# Swaps in an antibody Fv against a mycobacterial transglycosylase domain

The starting design was an antibody Fv of 238 residues with no well-defined position on its target, a transglycosylase SLT domain-containing protein from Mycobacteriaceae. All structures and binding outcomes here were computed, not measured.

Target: MAAIRKALDIKGIHDPAARARWERGMDLVARRESNYNANAINNWDSNAARGTPSKGAFQFIAPTFAAYHQPGTSRDIHNLVAQACAFINYAMGRYGVAVDASNLADRIQQADPRRSPKGY

Starting design: VH: EVQLLESGGGLVQPGGSLRLSCAASGFTFSDYLMSWVRQAPGKGLEWVSSINLVGNMSYYADSVKGRFTISRDNSKNTLYLQMNSLRAEDTAVYYCARDSKWSIKKVEGEPVWGQGTTVTVSS VL: QAVLTQPASLSASPGASASLTCTLRSGLSVGDYYIYWYQQKPGSPPQYLLRYLSDSDKQQGSGVPSRFSGSKDASANAGILLISGLQSEDEADYYCMIVLRNRWVFGGGTKLTVL

Structure prediction before any mutation:
């Protein structure tokens, strides 16, 4: 949660309702993917079989983390703040999630508590 | 057959404006991030701008930021580049490009490029 | 300072192999990136050849001959495009690219001459 709040500060997301929506969705994704383990490496999924293991709290492959990396944050894929920033950039840049997160749960099933876990 | 077809290039004076269009066919346009890439005569490739799937997030090279605006109309399968305050250094062939499908956990598909449209900025 | 560095030119004989390099600047690790490769002939748009992350995560472009292949040299921090069995039609400019922080970053290109 602290890393998510810091990422929202870095992204300039200050509206309390927007922050609450981002925090709820991102907390759910991080729990579903790794239970907030910054050092999580998933060596048994299809990405590991391809030689591209998913890593960190949000389970990025390295090329996608680099593609959505937030300038001014750590380049270490295991850094929680950097991963949280990259997730926000990915949600907005790939799924068209609004800056106020009003459509976050609608656009990303892994962030929707009403729906079952899904790869994203 | 995936196709991207650029249009709207031409000759324009410095300070002028042009709007480029890119008509897409043969794929689900709204599923892909789209980009503009340019190439000045005798020079290498330079990324100009990209836009996300729904059109609410855009990215620009520093050299064009504040002067160029990328947009898309998913109902018309068309990508646009509005170019204002044109300079001589904007003279190039402008290519429309479709990205691979990126996700958190994989990348699928391949990039596709159009034939390009030529913009010449000169007095 | 450049994110990607390519030699400006390379020459090789018909039937030989050419090894084109794309070096990432310090602070970036080549193992973390798909290296995209494009071929461009005079008067034509760039044509996608392939991308390479690892031997288990790579993709050949549609219609691209198998004599084009990608690899990496981790000690040189470089992506490599190998063209074997060179033909005269392989004479072209070759660009590498990575995606970094929502930007497409191109190398400066290598002019390959087949003679």
């Amino acid at each position: 949660m602290a890393a998510i709040r810091k990422a929202l500060d870095i992204k300039g997301i200050h509206d309390p309702a927007a922050r609450a929506r981002w925090e709820r969705g991102m907390d759910l994704v991080a729990r579903r993917e790794s239970n907030y383990n910054a050092n999580a490496i998933n060596n048994w999924d299809s990405n590991a079989a391809r030689g591209t293991p998913s890593k960190g709290a949000f389970q990025f492959i390295a090329p996608t983390f680099a593609a959505y990396h937030q300038p001014g944050t750590s380049r270490d894929i295991h850094n929680l703040v950097a991963q949280a920033c990259a997730f926000i950039n990915y949600a907005m840049g790939r799924y068209g999630v609004a800056v106020d997160a009003s459509n976050l749960a609608d656009r990303i099933q892994q962030a929707d508590p009403r729906r079952s876990p899904k790869g994203y | 057959e995936v196709q991207l077809l650029e249009s709207g290039g031409g000759l324009v004076q410095p300070g002028g404006s042009l709007r480029l269009s890119c008509a897409a066919s043969g794929f689900t346009f709204s599923d892909y991030l789209m980009s503009w890439v340019r190439q000045a005569p005798g020079k290498g490739l330079e990324w100009v701008s990209s836009i996300n799937l729904v059109g609410n997030m855009s990215y620009y090279a520093d050299s064009v930021k504040g002067r160029f605006t990328i947009s898309r109309d998913n109902s018309k399968n068309t990508l646009y580049l509005q170019m204002n305050s044109l300079r001589a250094e904007d003279t190039a062939v402008y290519y429309c490009a479709r990205d691979s499908k990126w996700s958190i956990k994989k990348v699928e598909g391949e990039p596709v490029w159009g034939q390009g449209t030529t913009v010449t900025v000169s007095s | 300072q450049a994110v990607l560095t390519q030699p400006a030119s390379l020459s090789a004989s018909p039937g030989a192999s050419a090894s084109l390099t794309c070096t990432l600047r310090s602070g970036l690790s080549v193992g973390d990136y798909y290296i995209y490769w494009y071929q461009q002939k005079p008067g034509s748009p760039p044509q996608y050849l392939l991308r390479y992350l690892s031997d288990s995560d790579k993709q050949q472009g549609s219609g691209v001959p198998s004599r084009f292949s990608g690899s990496k040299d981790a000690s040189a921090n470089a992506g490599i495009l190998l063209i074997s069995g060179l033909q005269s039609e392989d004479e072209a400019d070759y660009y590498c690219m990575i995606v970094l922080r929502n930007r497409w970053v191109f190398g400066g290109g290598t002019k390959l001459t087949v003679l």

Numbering is sequential along each chain and follows no antibody scheme. Binder residues are marked heavy or light. Each mutant was built on and compared with the reference, the best design up to that point.

## The light loops and heavy CDR3

The thing to know about light L28->Q with light V99->Y is that the pair weakened the predicted interaction. These swaps put a polar group in CDR1 and a large ring in CDR3. Neither design docked convincingly, so no contacts explained the difference.

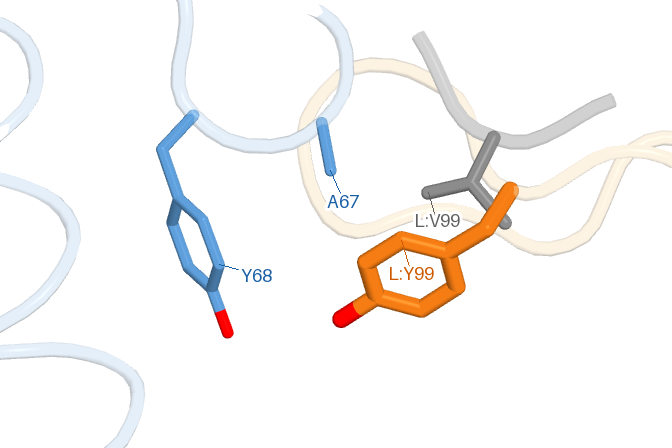
Light V99->Y near target A67 and Y68, with the old side chain gray, the new one orange and target residues blue. The close-ups each come from a single predicted structure, whose polar contacts are dashed; the text follows the consensus of the predictions, so the two can differ.

Grafting heavy W102->F and light L100->D onto the starting design greatly improved its modelled grip, and this mutant became the reference. The Fv now had a defined position. In the CDR3 loops, the smaller ring of heavy F102 lay against target P63 and A67, and light D100 formed a salt bridge with target R75 that leucine could not have made. Either swap may have driven the gain.

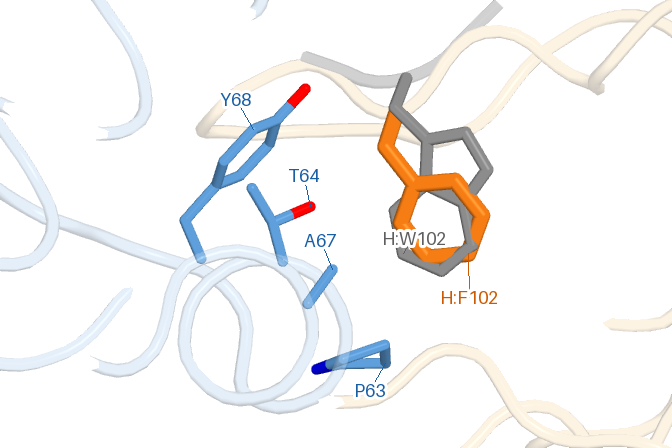
Heavy W102->F beside target P63, T64, A67 and Y68.

## Light CDR1 beside target A62

The entry for heavy K106->Y with light D32->I read unfavorable for predicted binding. Heavy position 106, in CDR3, only grazed target N47, R50, I61 and T64 with either side chain, and light position 32 stayed against target A62. Heavy F102 gained contact with target T64. Both swaps removed a charge, but the contacts did not explain the decline.

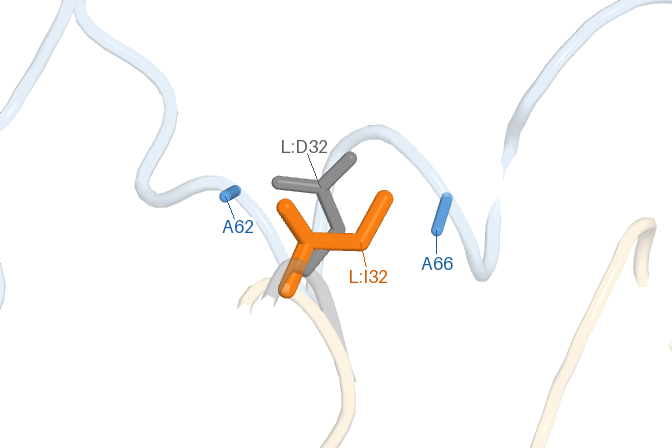
Light D32->I beside target A62 and A66.

The thing to know about light L28->I with light D32->N is that it left the predicted interaction about the same, so the reference stood. Both swaps preserved side-chain size, and the positions still met target R75 and A62, respectively. Light R101 gained contact with target R75, while a backbone hydrogen bond from heavy D31 to target R94 disappeared.

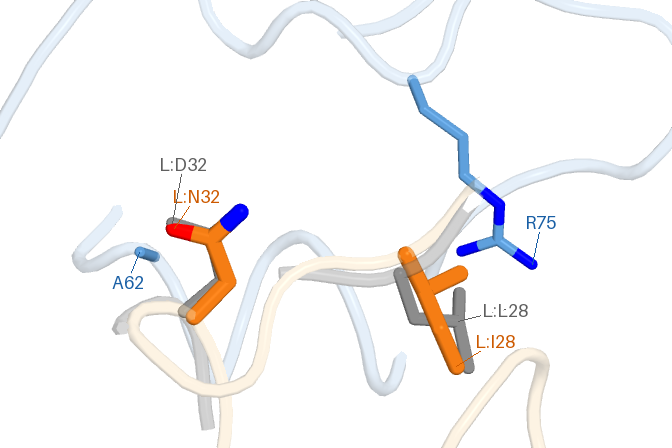
Light D32->N and light L28->I with target A62 and R75.

## The CDR3 loops of both chains

Grafting heavy K106->D, light R101->W and light N102->Y onto the reference sharply loosened its modelled grip. Light R101 had made backbone hydrogen bonds with target A66 and A67 and a hydrogen bond to target H69, while light N102 had paired with the backbone of target A67. The mutant had no reliable placement, possibly because bulky rings did not fit a loop lying so close to the target.

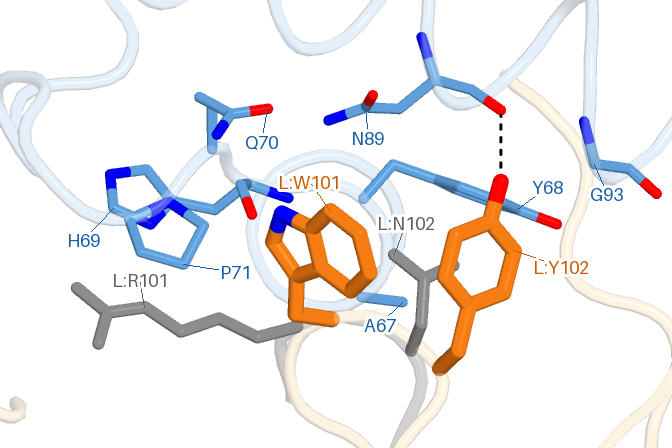
Light R101->W and light N102->Y near target A67, Y68, H69 and P71.

For heavy I104->F with light R101->Y, the computed effect on binding was strongly unfavorable. Heavy I104 had nestled among target F60, Y90 and Y120. Phenylalanine also reached target F87, but gave up the backbone pairing with target I61. Light Y101 kept its backbone bonds but lost the hydrogen bond to target H69, and heavy N56 lost its bond to target G96. The added packing apparently did not repay these losses.

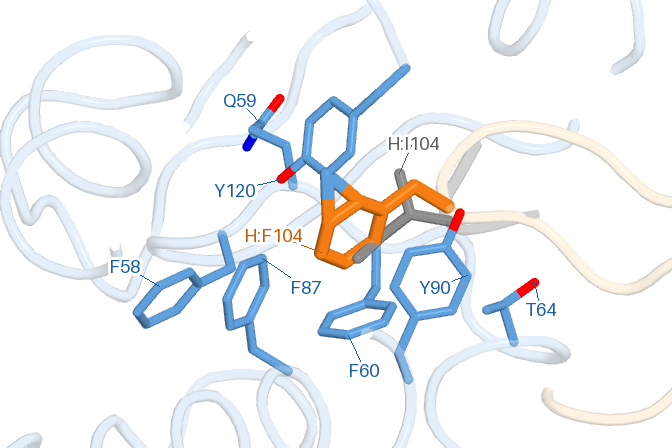
Heavy I104->F among target F58, F60, F87, Y90 and Y120.

The thing to know about heavy K105->N, light L53->V and light D100->L is that together they greatly weakened the predicted interaction. Heavy K105 had formed a salt bridge with target E33, as had light D100 with target R75, and light L53 in CDR2 had rested on target T52 and P63. The mutant no longer docked clearly, plausibly because neutral side chains could sustain neither bridge.

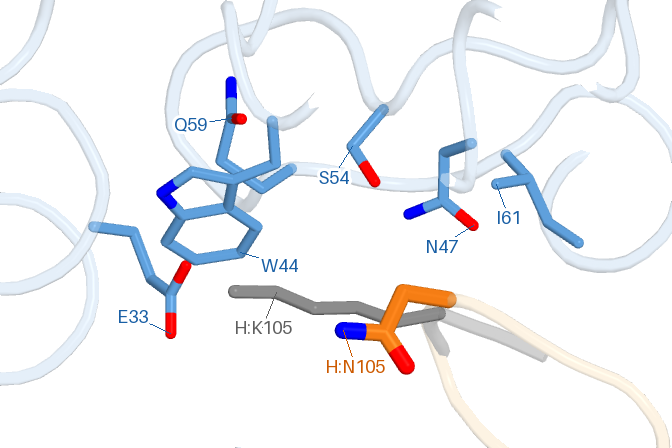
Heavy K105->N near target E33, N47, S54 and Q59.

## Heavy CDR2 and the light-chain face at target P63 and R75

Grafting heavy L53->I and light Y34->N onto the reference loosened its modelled grip. Heavy I53 kept contact with target R94 and added target Y95, although nearby heavy N56 lost its hydrogen bond to target G96. Light Y34 had covered target P63, which the shorter asparagine scarcely reached. Aromatic rings pack well against proline, making that loss a plausible cause.

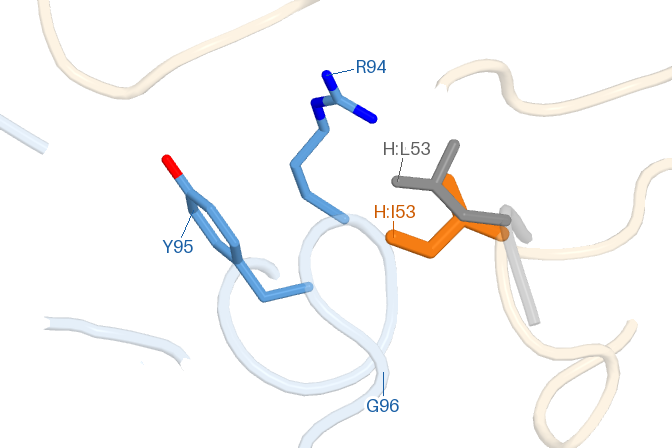
Heavy L53->I beside target R94, Y95 and G96.

The entry for light Y34->L with light D100->V read strongly unfavorable for predicted binding. The swaps removed both the ring over target P63 and the charge opposite target R75, and the Fv found no settled position. Aliphatic side chains seemed a poor substitute for that combination.

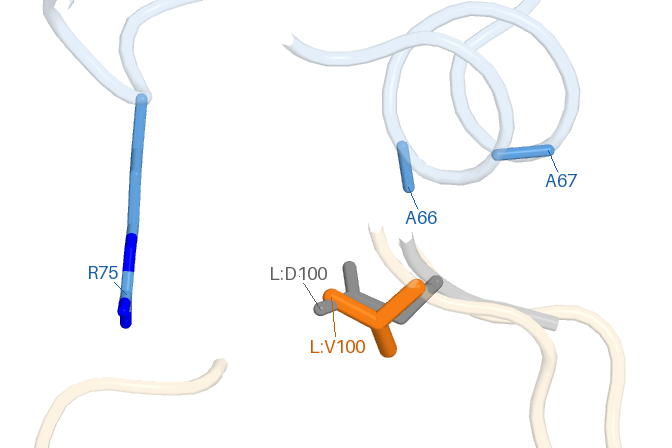
Light D100->V near target A66, A67 and R75.

The thing to know about heavy M57->K with light D100->L is that it greatly weakened the computed interaction. Lysine put a charge where heavy M57 had made nonpolar contact with target M92, and leucine removed the partner of target R75. Placement was again uncertain. The recurring loss of light D100 pointed to its salt bridge, though other swaps always accompanied it.

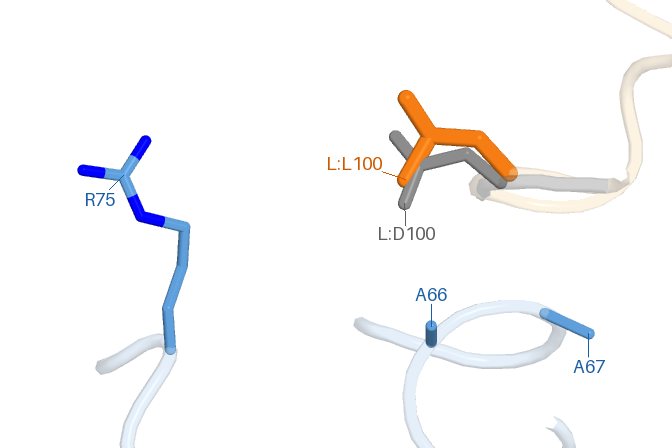
Light D100->L near target A66, A67 and R75.

Grafting light L28->Q, Y33->W and Y34->F onto the reference loosened its predicted grip. The new rings still lay on target A66 and P63, but light W33 lacked the tyrosine's hydrogen bond to target R75, and light Q28 only brushed that arginine where leucine had packed against it. Heavy D31 and N56 also lost hydrogen bonds. A poorer fit around target R75 may have contributed.

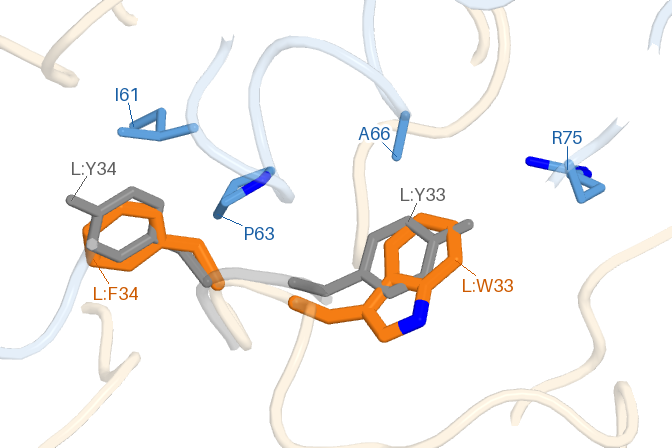
Light Y33->W and light Y34->F with target I61, P63, A66 and R75.

## Heavy CDR3 between target E33 and R94

For heavy L53->I with heavy S103->D, the computed effect on binding was favorable, and both swaps entered the reference. Heavy D103 kept the serine's backbone hydrogen bond to target T64 and added a salt bridge with target R94 and a hydrogen bond to target Y95. Heavy I53 again reached target Y95, and heavy I104 gained target F87. The carboxylate looked the likelier cause, but it was not tested alone.

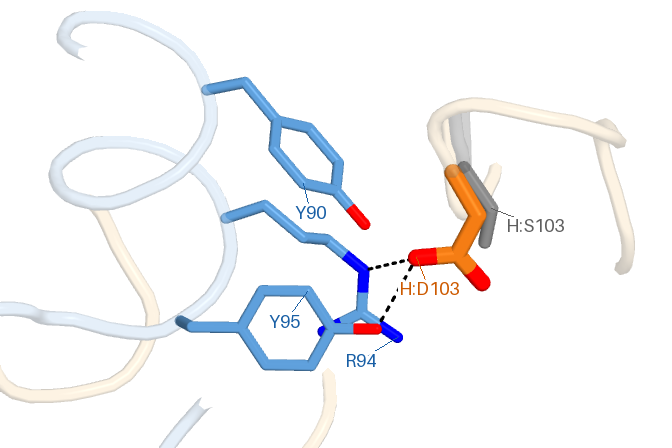
Heavy S103->D beside target Y90, R94 and Y95.

The thing to know about heavy I104->S, heavy K105->Y and light D100->W is that they severely weakened the predicted interaction. Serine withdrew hydrophobic bulk from target F60, F87, Y90 and Y120, while the aromatic swaps removed the charges facing target E33 and R75. No dependable docking remained, and the separate costs could not be distinguished.

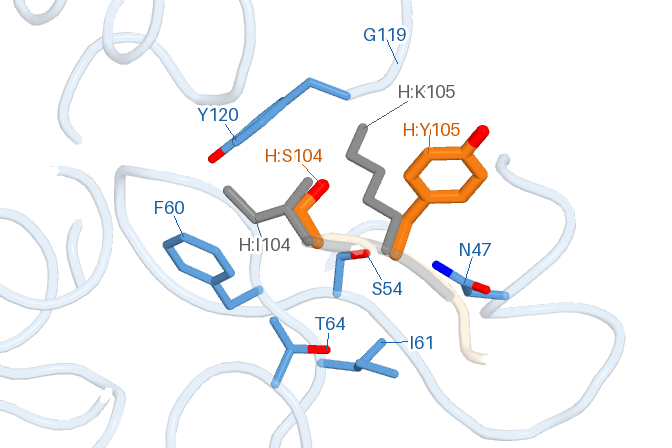
Heavy I104->S and heavy K105->Y near target N47, S54, F60, I61 and Y120.

Grafting heavy F102->W and heavy D103->H onto the reference loosened its modelled grip. Histidine retained the backbone bond to target T64 but lost the links to target R94 and Y95, which probably hurt. The restored tryptophan lay on target P63, T64 and A67, so a defined docking did not require phenylalanine there.

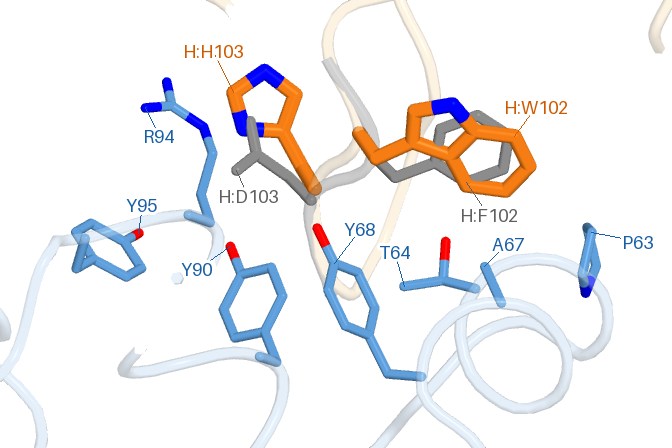
Heavy F102->W and heavy D103->H with target P63, T64, A67, R94 and Y95.

## The target's aromatic cluster and the stretch from P63 to P71

The entry for heavy M57->L, heavy I104->M and light R101->S read favorable for predicted binding, and this mutant became the reference. Heavy L57 stayed against target M92. Heavy M104 reached target F58 as well as F60, F87 and Y90, giving up target Y120 and a backbone bond to target Y90. Unlike phenylalanine, the flexible methionine preserved the backbone pairing with target I61. Light S101 kept the bonds to target A66, A67 and H69 while removing a positive charge near target R75. Better packing and less repulsion could both have helped.

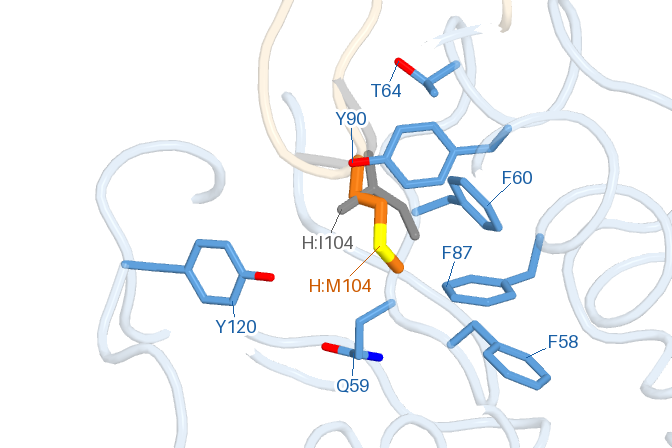
Heavy I104->M among target F58, F60, F87, Y90 and Y120.

The thing to know about heavy L57->F with heavy F102->I is that it weakened the predicted interaction. Heavy position 57 still met target M92. Heavy F102 had by now spanned target P63, T64, A67 and Y68, whereas isoleucine packed only against T64 and made a backbone hydrogen bond to Y68. Losing the broad ring was the likelier cost.

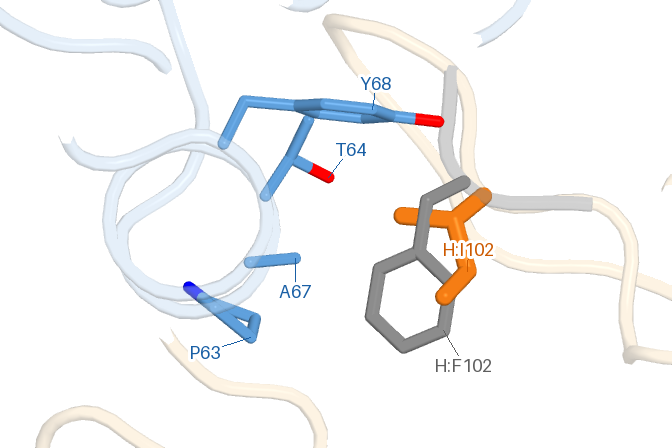
Heavy F102->I beside target P63, T64, A67 and Y68.

Grafting heavy L33->Y, heavy I53->Q and light S101->Y onto the reference greatly loosened its modelled grip. Heavy Y33, in CDR1, pressed on target Y68 and G93, which leucine had only skimmed, and heavy Q53 traded target Y95 for R94. Light Y101 lost hydrogen bonds to target A67 and H69, as did heavy N52 to target M92 and heavy D103 to target Y95. Added bulk again seemed to come at the expense of polar contacts.

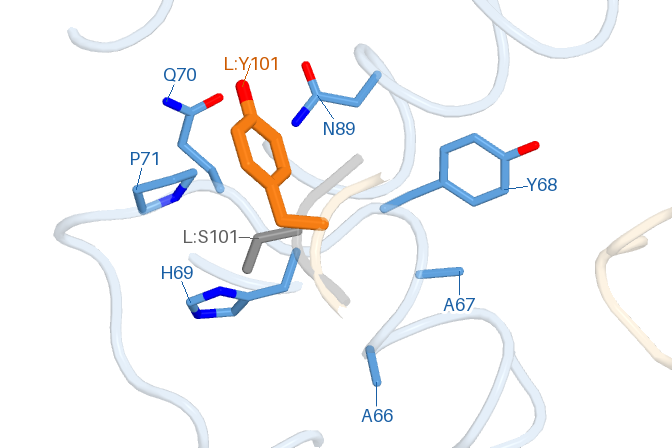
Light S101->Y near target A66, A67, H69, Q70 and P71.

## The whole interface

The best design carried heavy L53->I, M57->L, W102->F, S103->D and I104->M, with light L100->D and R101->S. It had a well-defined interface and was predicted to bind far better than the start.

Final design: VH: EVQLLESGGGLVQPGGSLRLSCAASGFTFSDYLMSWVRQAPGKGLEWVSSINIVGNLSYYADSVKGRFTISRDNSKNTLYLQMNSLRAEDTAVYYCARDSKFDMKKVEGEPVWGQGTTVTVSS VL: QAVLTQPASLSASPGASASLTCTLRSGLSVGDYYIYWYQQKPGSPPQYLLRYLSDSDKQQGSGVPSRFSGSKDASANAGILLISGLQSEDEADYYCMIVDSNRWVFGGGTKLTVL

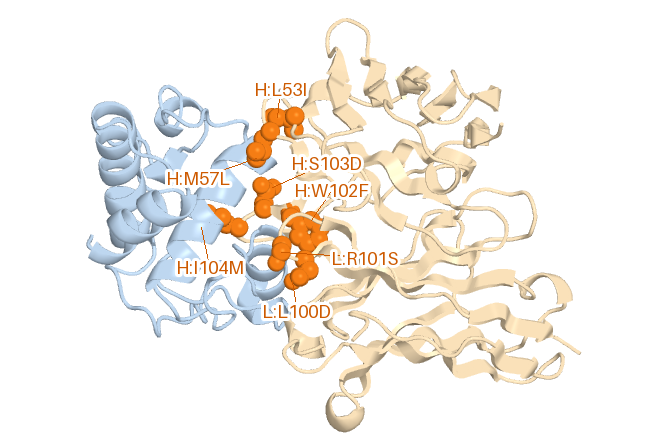
The final complex, with the target pale blue, the binder pale orange and side chains that differ from the start as orange spheres.

Because swaps always came in groups, preferences at single positions remained inferences. The predictions favored an interface carried by both CDR3 loops, with complementary charges: aspartate at light 100 for target R75, aspartate at heavy 103 for target R94, and lysine at heavy 105 for target E33. They also favored phenylalanine at heavy 102 across the target helix, a flexible hydrophobic residue at heavy 104 in the aromatic cluster, and a small polar residue at light 101. Tyrosines at light 33 and 34 and aliphatic residues at heavy 53 and 57 suited the surrounding surface. The predictions went against designs that neutralized the paired charges, removed the rings over target P63, or put aromatic bulk at light 101 or heavy 104, where the binder's backbone paired with the target's.